Interviewer: The target is the C-type lectin domain of human lymphocyte antigen 75.

Target sequence: QFGSCYQFNTQTALSWKEAYVSCQNQGADLLSINSAAELTYLKEKEGIAKIFWIGLNQLYSARGWEWSDHKPLNFLNWDPDRPSAPTIGGSSCARMDAESGLWQSFSCEAQLPYVCR

Starting minibinder: SNEKIRELLDELDEVIDEMYYTKDDEEYERLYKRAKELFKEIQEEMAREFRKGNADWKLLDYFMNLLEKFYLVRQARKNQ

In silico complex, binder last:
């Protein structure tokens, strides 16, 4: 499961949509996190950006939140303590804090590092 | 079950309301800890139902609204 190649794009900050396109152009997807074990692996990774985009978003689904790689939403790790910025019009994207492993809703227009897989 | 998830969400909503109105710092801290427990339990229960194919997207929407409410209540108290 964790034999997948991760691309940690720590030196480039892009909007969520730009990050999505960047991953697609490399034949990959923005990161989805599908288990607690995968989350633990990512939290222990050195050289990962402190805050980065993951593939969870509300941009394209009438149902709201989905992973951009279309994997089922089998694991949830939203952070109740950290600020979220809900968007007017229903468009939000998710970022992950590498230290805590928790996810936050954030404006998709913000420019952040990102992880492809 | 989705029924249990709804009950937990309703409890969480009530806990967040109590956090907003209480003037007792010790009560606030107990409510805050309870809310955190509920957020964790609800996410686990929702993920379980999603894995079974029983997704109720209205419950996820409710959860995300309570996440925002929880943040706003905490910010209001810190700014008092």
């Amino acid at each position: 499961q964790f034999g997948s190649c991760y691309q940690f794009n720590t030196q480039t900050a892009l909007s969520w949509k730009e990050a999505y396109v960047s991953c697609q152009n490399q034949g990959a997807d923005l990161l989805s996190i599908n288990s607690a074990a995968e989350l633990t692996y990512l939290k222990e990774k050195e050289g990962i950006a402190k805050i980065f985009w993951i593939g969870l978003n509300q941009l394209y689904s009438a149902r709201g939140w989905e992973w951009s790689d279309h994997k089922p939403l089998n694991f949830l790790n939203w952070d109740p303590d950290r600020p979220s910025a809900p968007t007017i019009g229903g468009s939000s994207c998710a970022r992950m804090d590498a230290e805590s492993g928790l996810w936050q809703s954030f404006s998709c227009e913000a420019q952040l590092p990102y992880v492809c897989r | 079950s989705n029924e249990k998830i709804r009950e937990l969400l309703d409890e969480l909503d009530e806990v967040i309301d109590e956090m907003y109105y209480t003037k007792d710092d010790e009560e606030y801290e107990r409510l805050y800890k309870r809310a955190k427990e509920l957020f964790k339990e609800i996410q686990e229960e929702m993920a379980r139902e999603f894995r079974k194919g029983n997704a109720d997207w209205k419950l996820l929407d409710y959860f995300m609204n309570l996440l925002e409410k929880f943040y706003l209540v905490r910010q209001a108290r810190k700014n008092q």

Every structure here is modelled, and every verdict on binding is a prediction drawn from those models, not a measurement.

What happens in the first trial, Y32R+F50W+R51Q?

Designer: The binder's Y32 hydrogen-bonds to target D81, F50 rests against target L73, and R51 bonds to the backbone of target N74. The trio is predicted to diminish binding sharply. No reliable bound arrangement emerges, so I can't assign blame to one substitution.

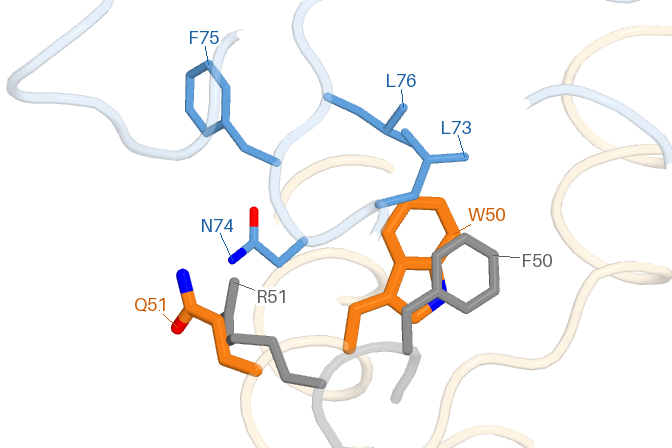
F50W and R51Q beside target L73 to L76, with old side chains gray, new ones orange and target residues blue. Here and below, any dashes link polar atoms that lie close in one sampled model; a bond that most other predictions lack is treated as absent in the text.

Interviewer: What about R51L+M64I?

Designer: R51 holds target N74, while M64 lies against target W65 and W78. This ranks far lower than the start, with no dependable placement. Branched isoleucine may fit the tryptophans less well than flexible methionine, though its effect isn't isolated.

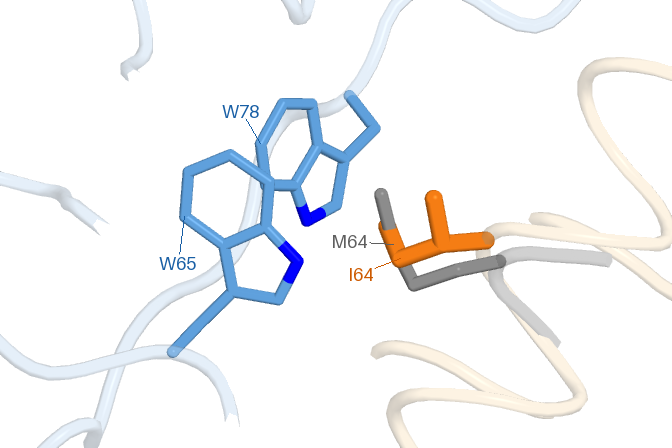
M64I with target W65 and W78.

Interviewer: And K36M+A47M?

Designer: K36 touches target P80 and forms a salt bridge with D81; A47 only grazes the target's L73 to L76 stretch. The ranking hardly moves. M36 touches the same partners without the bridge, and M47 reaches target F75 and L76. Added nonpolar contact may offset the lost charge pair. The start remains the running best.

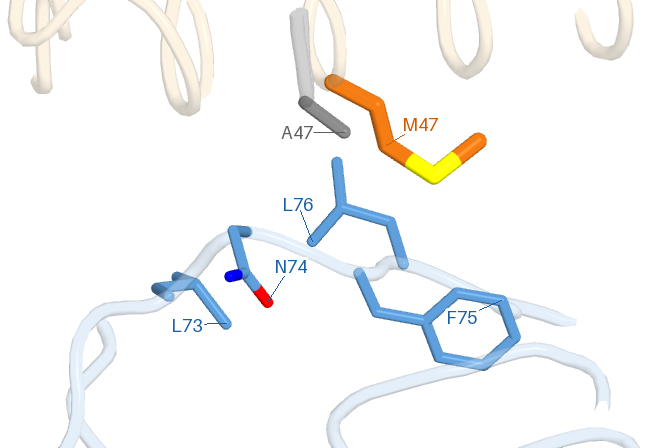
A47M beside target L73 to L76.

Interviewer: How does F39M+L67H fare?

Designer: Both original residues sit against target P80, and L67 also meets target W78. Predicted binding drops steeply, and the binder's position becomes uncertain. Polar histidine probably suits these rings poorly, and losing the phenyl ring at 39 may also matter.

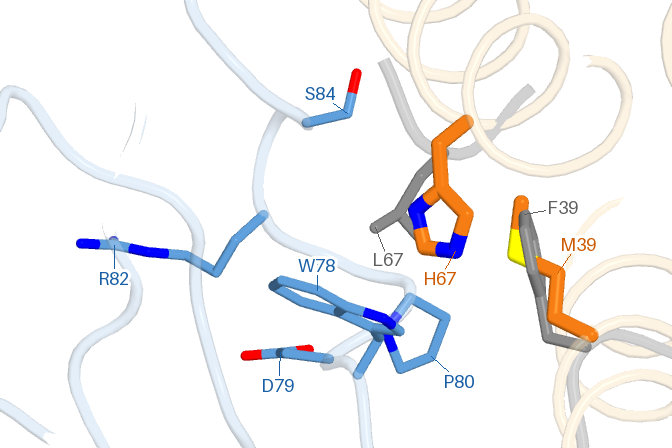
L67H and F39M near target W78, D79 and P80.

Interviewer: What comes of F39K+F70V+R74N?

Designer: F39 and F70 both contact target P80, and R74 hydrogen-bonds to the target backbone at P80 and D81. The design ranks far below the start and has no convincing pose. Putting charged lysine beside the proline while shrinking another neighbor could undo the packing there.

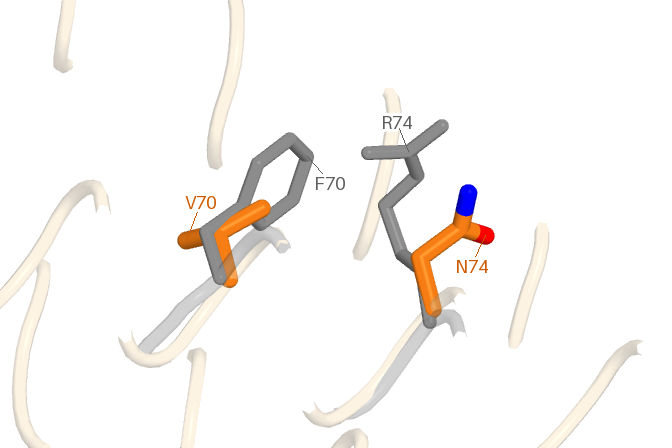
R74N and F70V, with the old binder overlaid on the new pose and no target residue close enough to draw.

Interviewer: And A47H+W57N+R74W?

Designer: A47 skims the target loop around L76, W57 leans on target R63 and L73, and R74 bonds to the backbone of target P80 and D81. These substitutions are predicted to diminish binding greatly. Without a trustworthy pose, I can only suspect the lost aromatic surface at 57 or awkward new rings elsewhere.

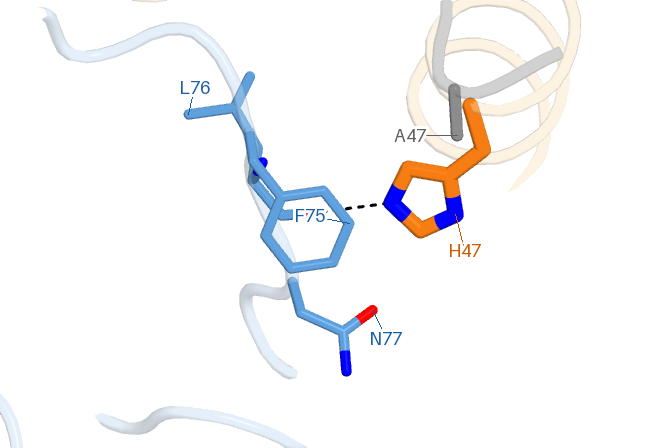
A47H near target F75, L76 and N77, with the old binder overlaid on the new pose.

Interviewer: What does Q43M+L60M do?

Designer: Q43 lies along target L76, N77 and W78, hydrogen-bonding to the backbone of the latter two. L60 just brushes target W65 and L73. The pair probably ranks lower, so the start stays. M43 keeps the packing but loses the hydrogen bonds, and M60 meets target L76. That backbone likely prefers an amide partner, which can both donate and accept hydrogen bonds.

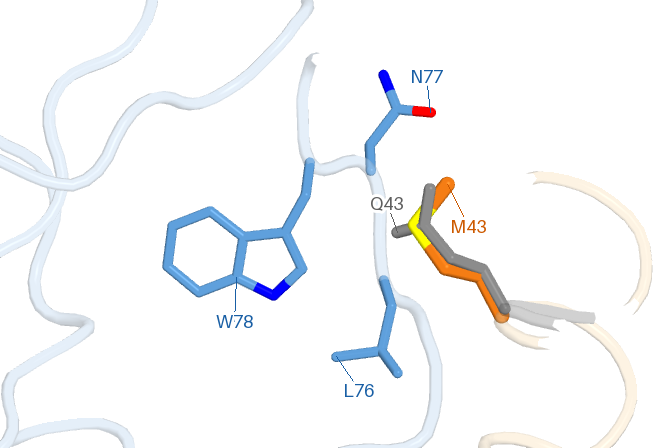
Q43M against target L76, N77 and W78.

Interviewer: How about F50V+L67K+R74D?

Designer: F50 contacts target L73, L67 meets target W78 and P80, and R74 engages target P80 and D81. The result ranks far lower, with no reliable docking. Plausibly, lysine brings charge into a nonpolar contact while aspartate repels target D81.

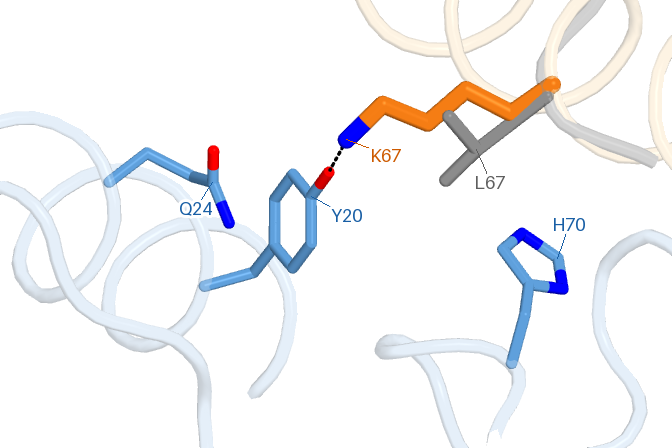
L67K with target Y20, Q24 and H70, the old binder overlaid on the new pose.

Interviewer: And R51T+R74K?

Designer: Both arginines bond to the target backbone, R51 at N74 and R74 at P80 and D81. Predicted binding is essentially unchanged, and neither substitution is kept. K74 preserves the backbone bonds and adds a salt bridge to target D81, while T51 scarcely reaches target N74. Either R51's bond is dispensable or the bridge compensates.

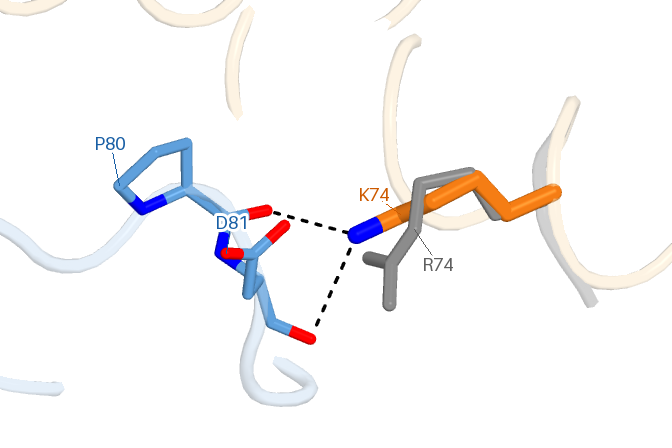
R74K beside target P80 and D81.

Interviewer: What about A47I+W57Y+E68Y?

Designer: A47 makes only glancing contact, W57 touches target R63 and L73, and E68 has no lasting partner. This ranks about level with the start, which stays the running best. I47 reaches target F75 and L76, Y57 keeps target R63, and Y68 finds target A85 and P86. Other contacts fade, including Y71's with target P83, so gains and losses may cancel.

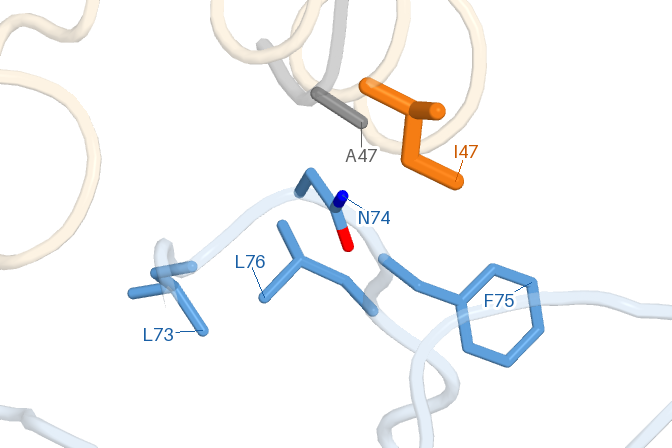
A47I beside target L73 to L76.

Interviewer: How does E14D+W57Y+F70H turn out?

Designer: E14 has no stable target contact, W57 rests on target R63 and L73, and F70 on target P80. The set is predicted to boost binding and becomes the running best. D14 still has no partner, Y57 retains target R63, and H70 hydrogen-bonds to the backbone of target P80. A ring that can donate a bond to that carbonyl is a plausible reason, but no trial tests it alone.

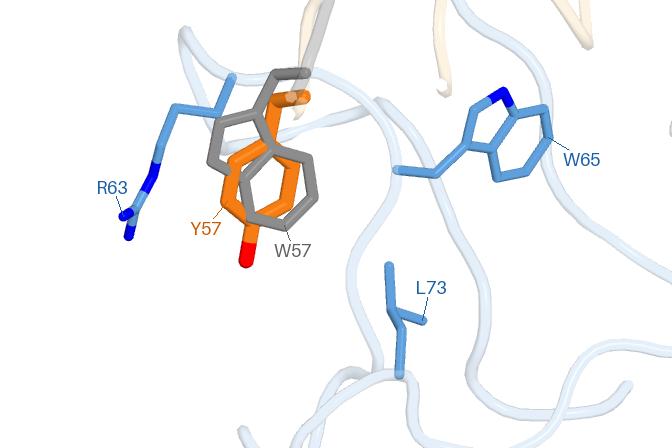
W57Y with target R63, W65 and L73.

Interviewer: From there, what does Y71G+R74M do?

Designer: Y71 lies against target P83, and R74 touches target D81 and bonds to its backbone. The pair ranks higher, and both carry forward. G71 nearly loses target P83, M74 touches target D81 without the hydrogen bond, and the binder's H70 now nestles against target P80. Less bulk may let the helix settle against this loop.

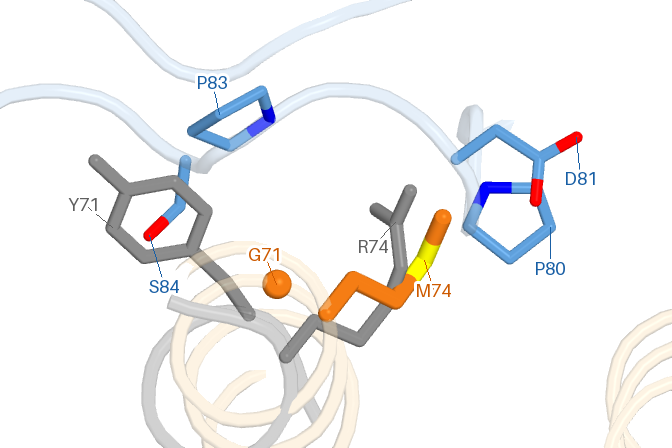
R74M and Y71G near target P80, D81, P83 and S84.

Interviewer: And D24S+E44Q+D56S?

Designer: None of those acidic residues consistently touches the target. Replacing them is predicted to diminish binding, so they stay. The new residues make no steady contact either, but R51 lets go of target N74 and Y32 loses packing against target D81, while Y57 gains a hydrogen bond to target R63. The effect seems indirect, perhaps through charge or loop shape.

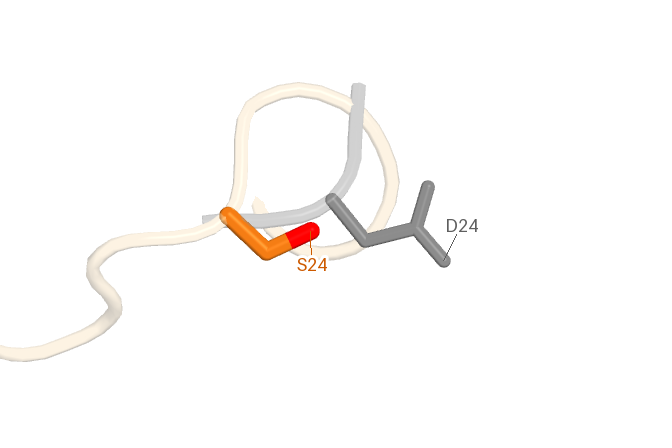
D24S, with no target residue close enough to draw.

Interviewer: What happens with F50L+F63Y?

Designer: F50 sits against target L73, and F63 against target W78. This ranks far below the running best. L50 shifts to target N74 and L76, Y63 hardly meets target W78, Q43 loses its bond to target N77, and H70 its packing against target P80. The shorter leucine, the added hydroxyl or both may unseat the binder.

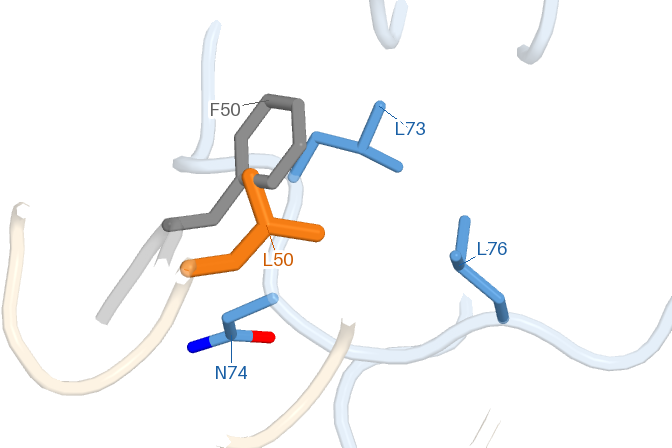
F50L with target L73, N74 and L76.

Interviewer: How about E26K+A55G?

Designer: E26 in the second helix and A55 in the following loop both lack steady target contacts. The pair is predicted to boost binding and joins the running best. Neither new residue gains a partner, so the contacts don't explain it.

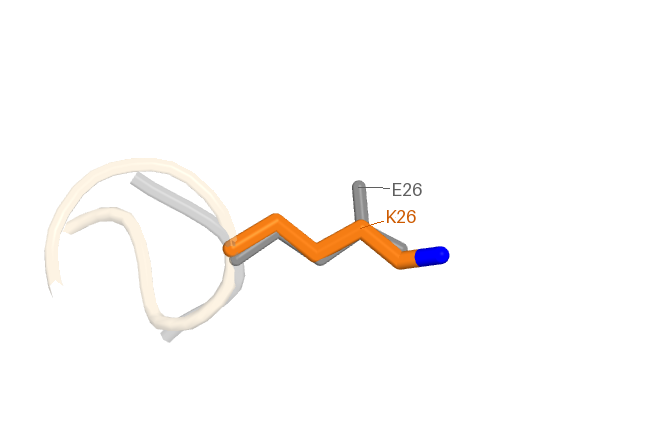
E26K, with no target residue within drawing range.

Interviewer: And K36L+Q43W+R51S?

Designer: K36 pairs with target D81, Q43 bonds to the backbone of target N77 and W78, and R51 to that of target N74. Predicted binding falls drastically, and no credible pose remains. Removing these polar links together, while forcing a bulky tryptophan against the loop, is probably too disruptive.

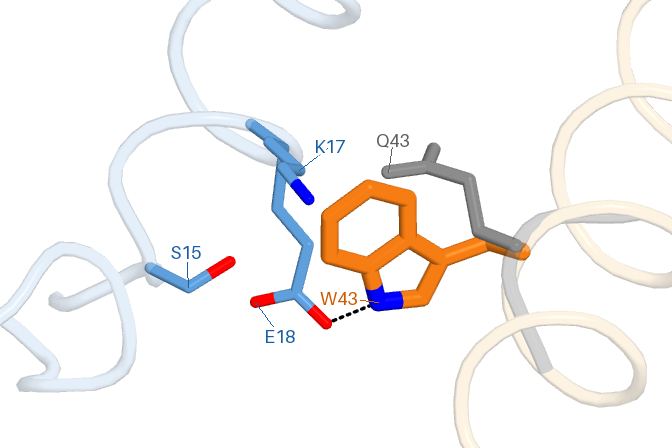
Q43W with target S15, K17 and E18, the old binder overlaid on the new pose.

Interviewer: What does E18Q+N54R give?

Designer: Neither E18, in the first helix, nor N54, in a loop, has a regular target partner. The ranking is about the same, so the running best stands. Their replacements also lack steady contacts. A47 takes over target N74 from R51, and Y57 picks up target E66, apparently an even trade.

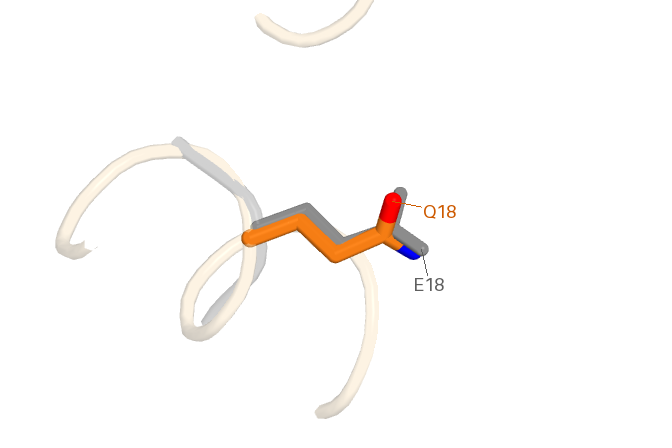
E18Q, with no target residue near enough to show.

Interviewer: Which design is best overall?

Designer: The one carrying E14D+E26K+A55G+W57Y+F70H+Y71G+R74M. It ranks far higher than the start, and its interface is modelled with confidence.

Final sequence: SNEKIRELLDELDDVIDEMYYTKDDKEYERLYKRAKELFKEIQEEMAREFRKGNGDYKLLDYFMNLLEKHGLVMQARKNQ

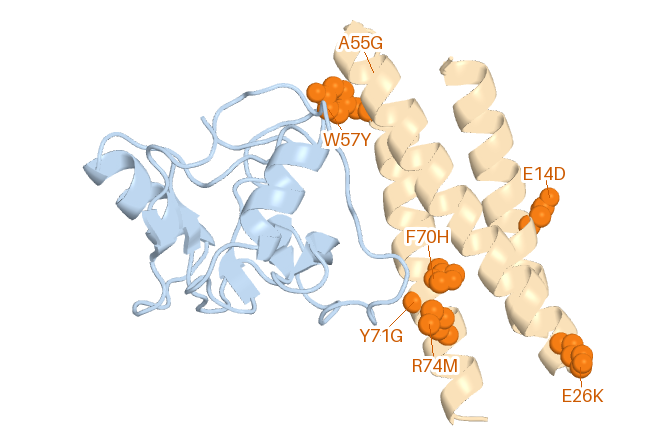
The final complex, with the target pale blue, the binder pale orange and changed side chains as orange spheres.

Interviewer: So what does this target want from a binder?

Designer: The predictions favor two helices presenting a nonpolar face to the target's loops. The binder's F39, F63, M64 and L67 cover target W65, W78 and P80, while M46 and F50 cover target L76 and L73. An aromatic residue at 57 rests against target R63.

They also favor polar partners for the target's exposed backbone: glutamine at 43 for N77 and W78, and histidine at 70 for P80. The binder's Y32 and K36 engage target D81, and R51 reaches target N74, although methionine at 36 and threonine at 51 are tolerated in combinations. Position 74 accepts long, flexible side chains, whether positive or neutral, and 71 needs no large ring.

Designs rank lower when they put polar or charged residues at 39 or 67, replace the phenylalanines at 50 or 63, or give up the amide at 43. Since every trial combines substitutions, these preferences are inferences, and extra contacts alone don't guarantee better predicted binding.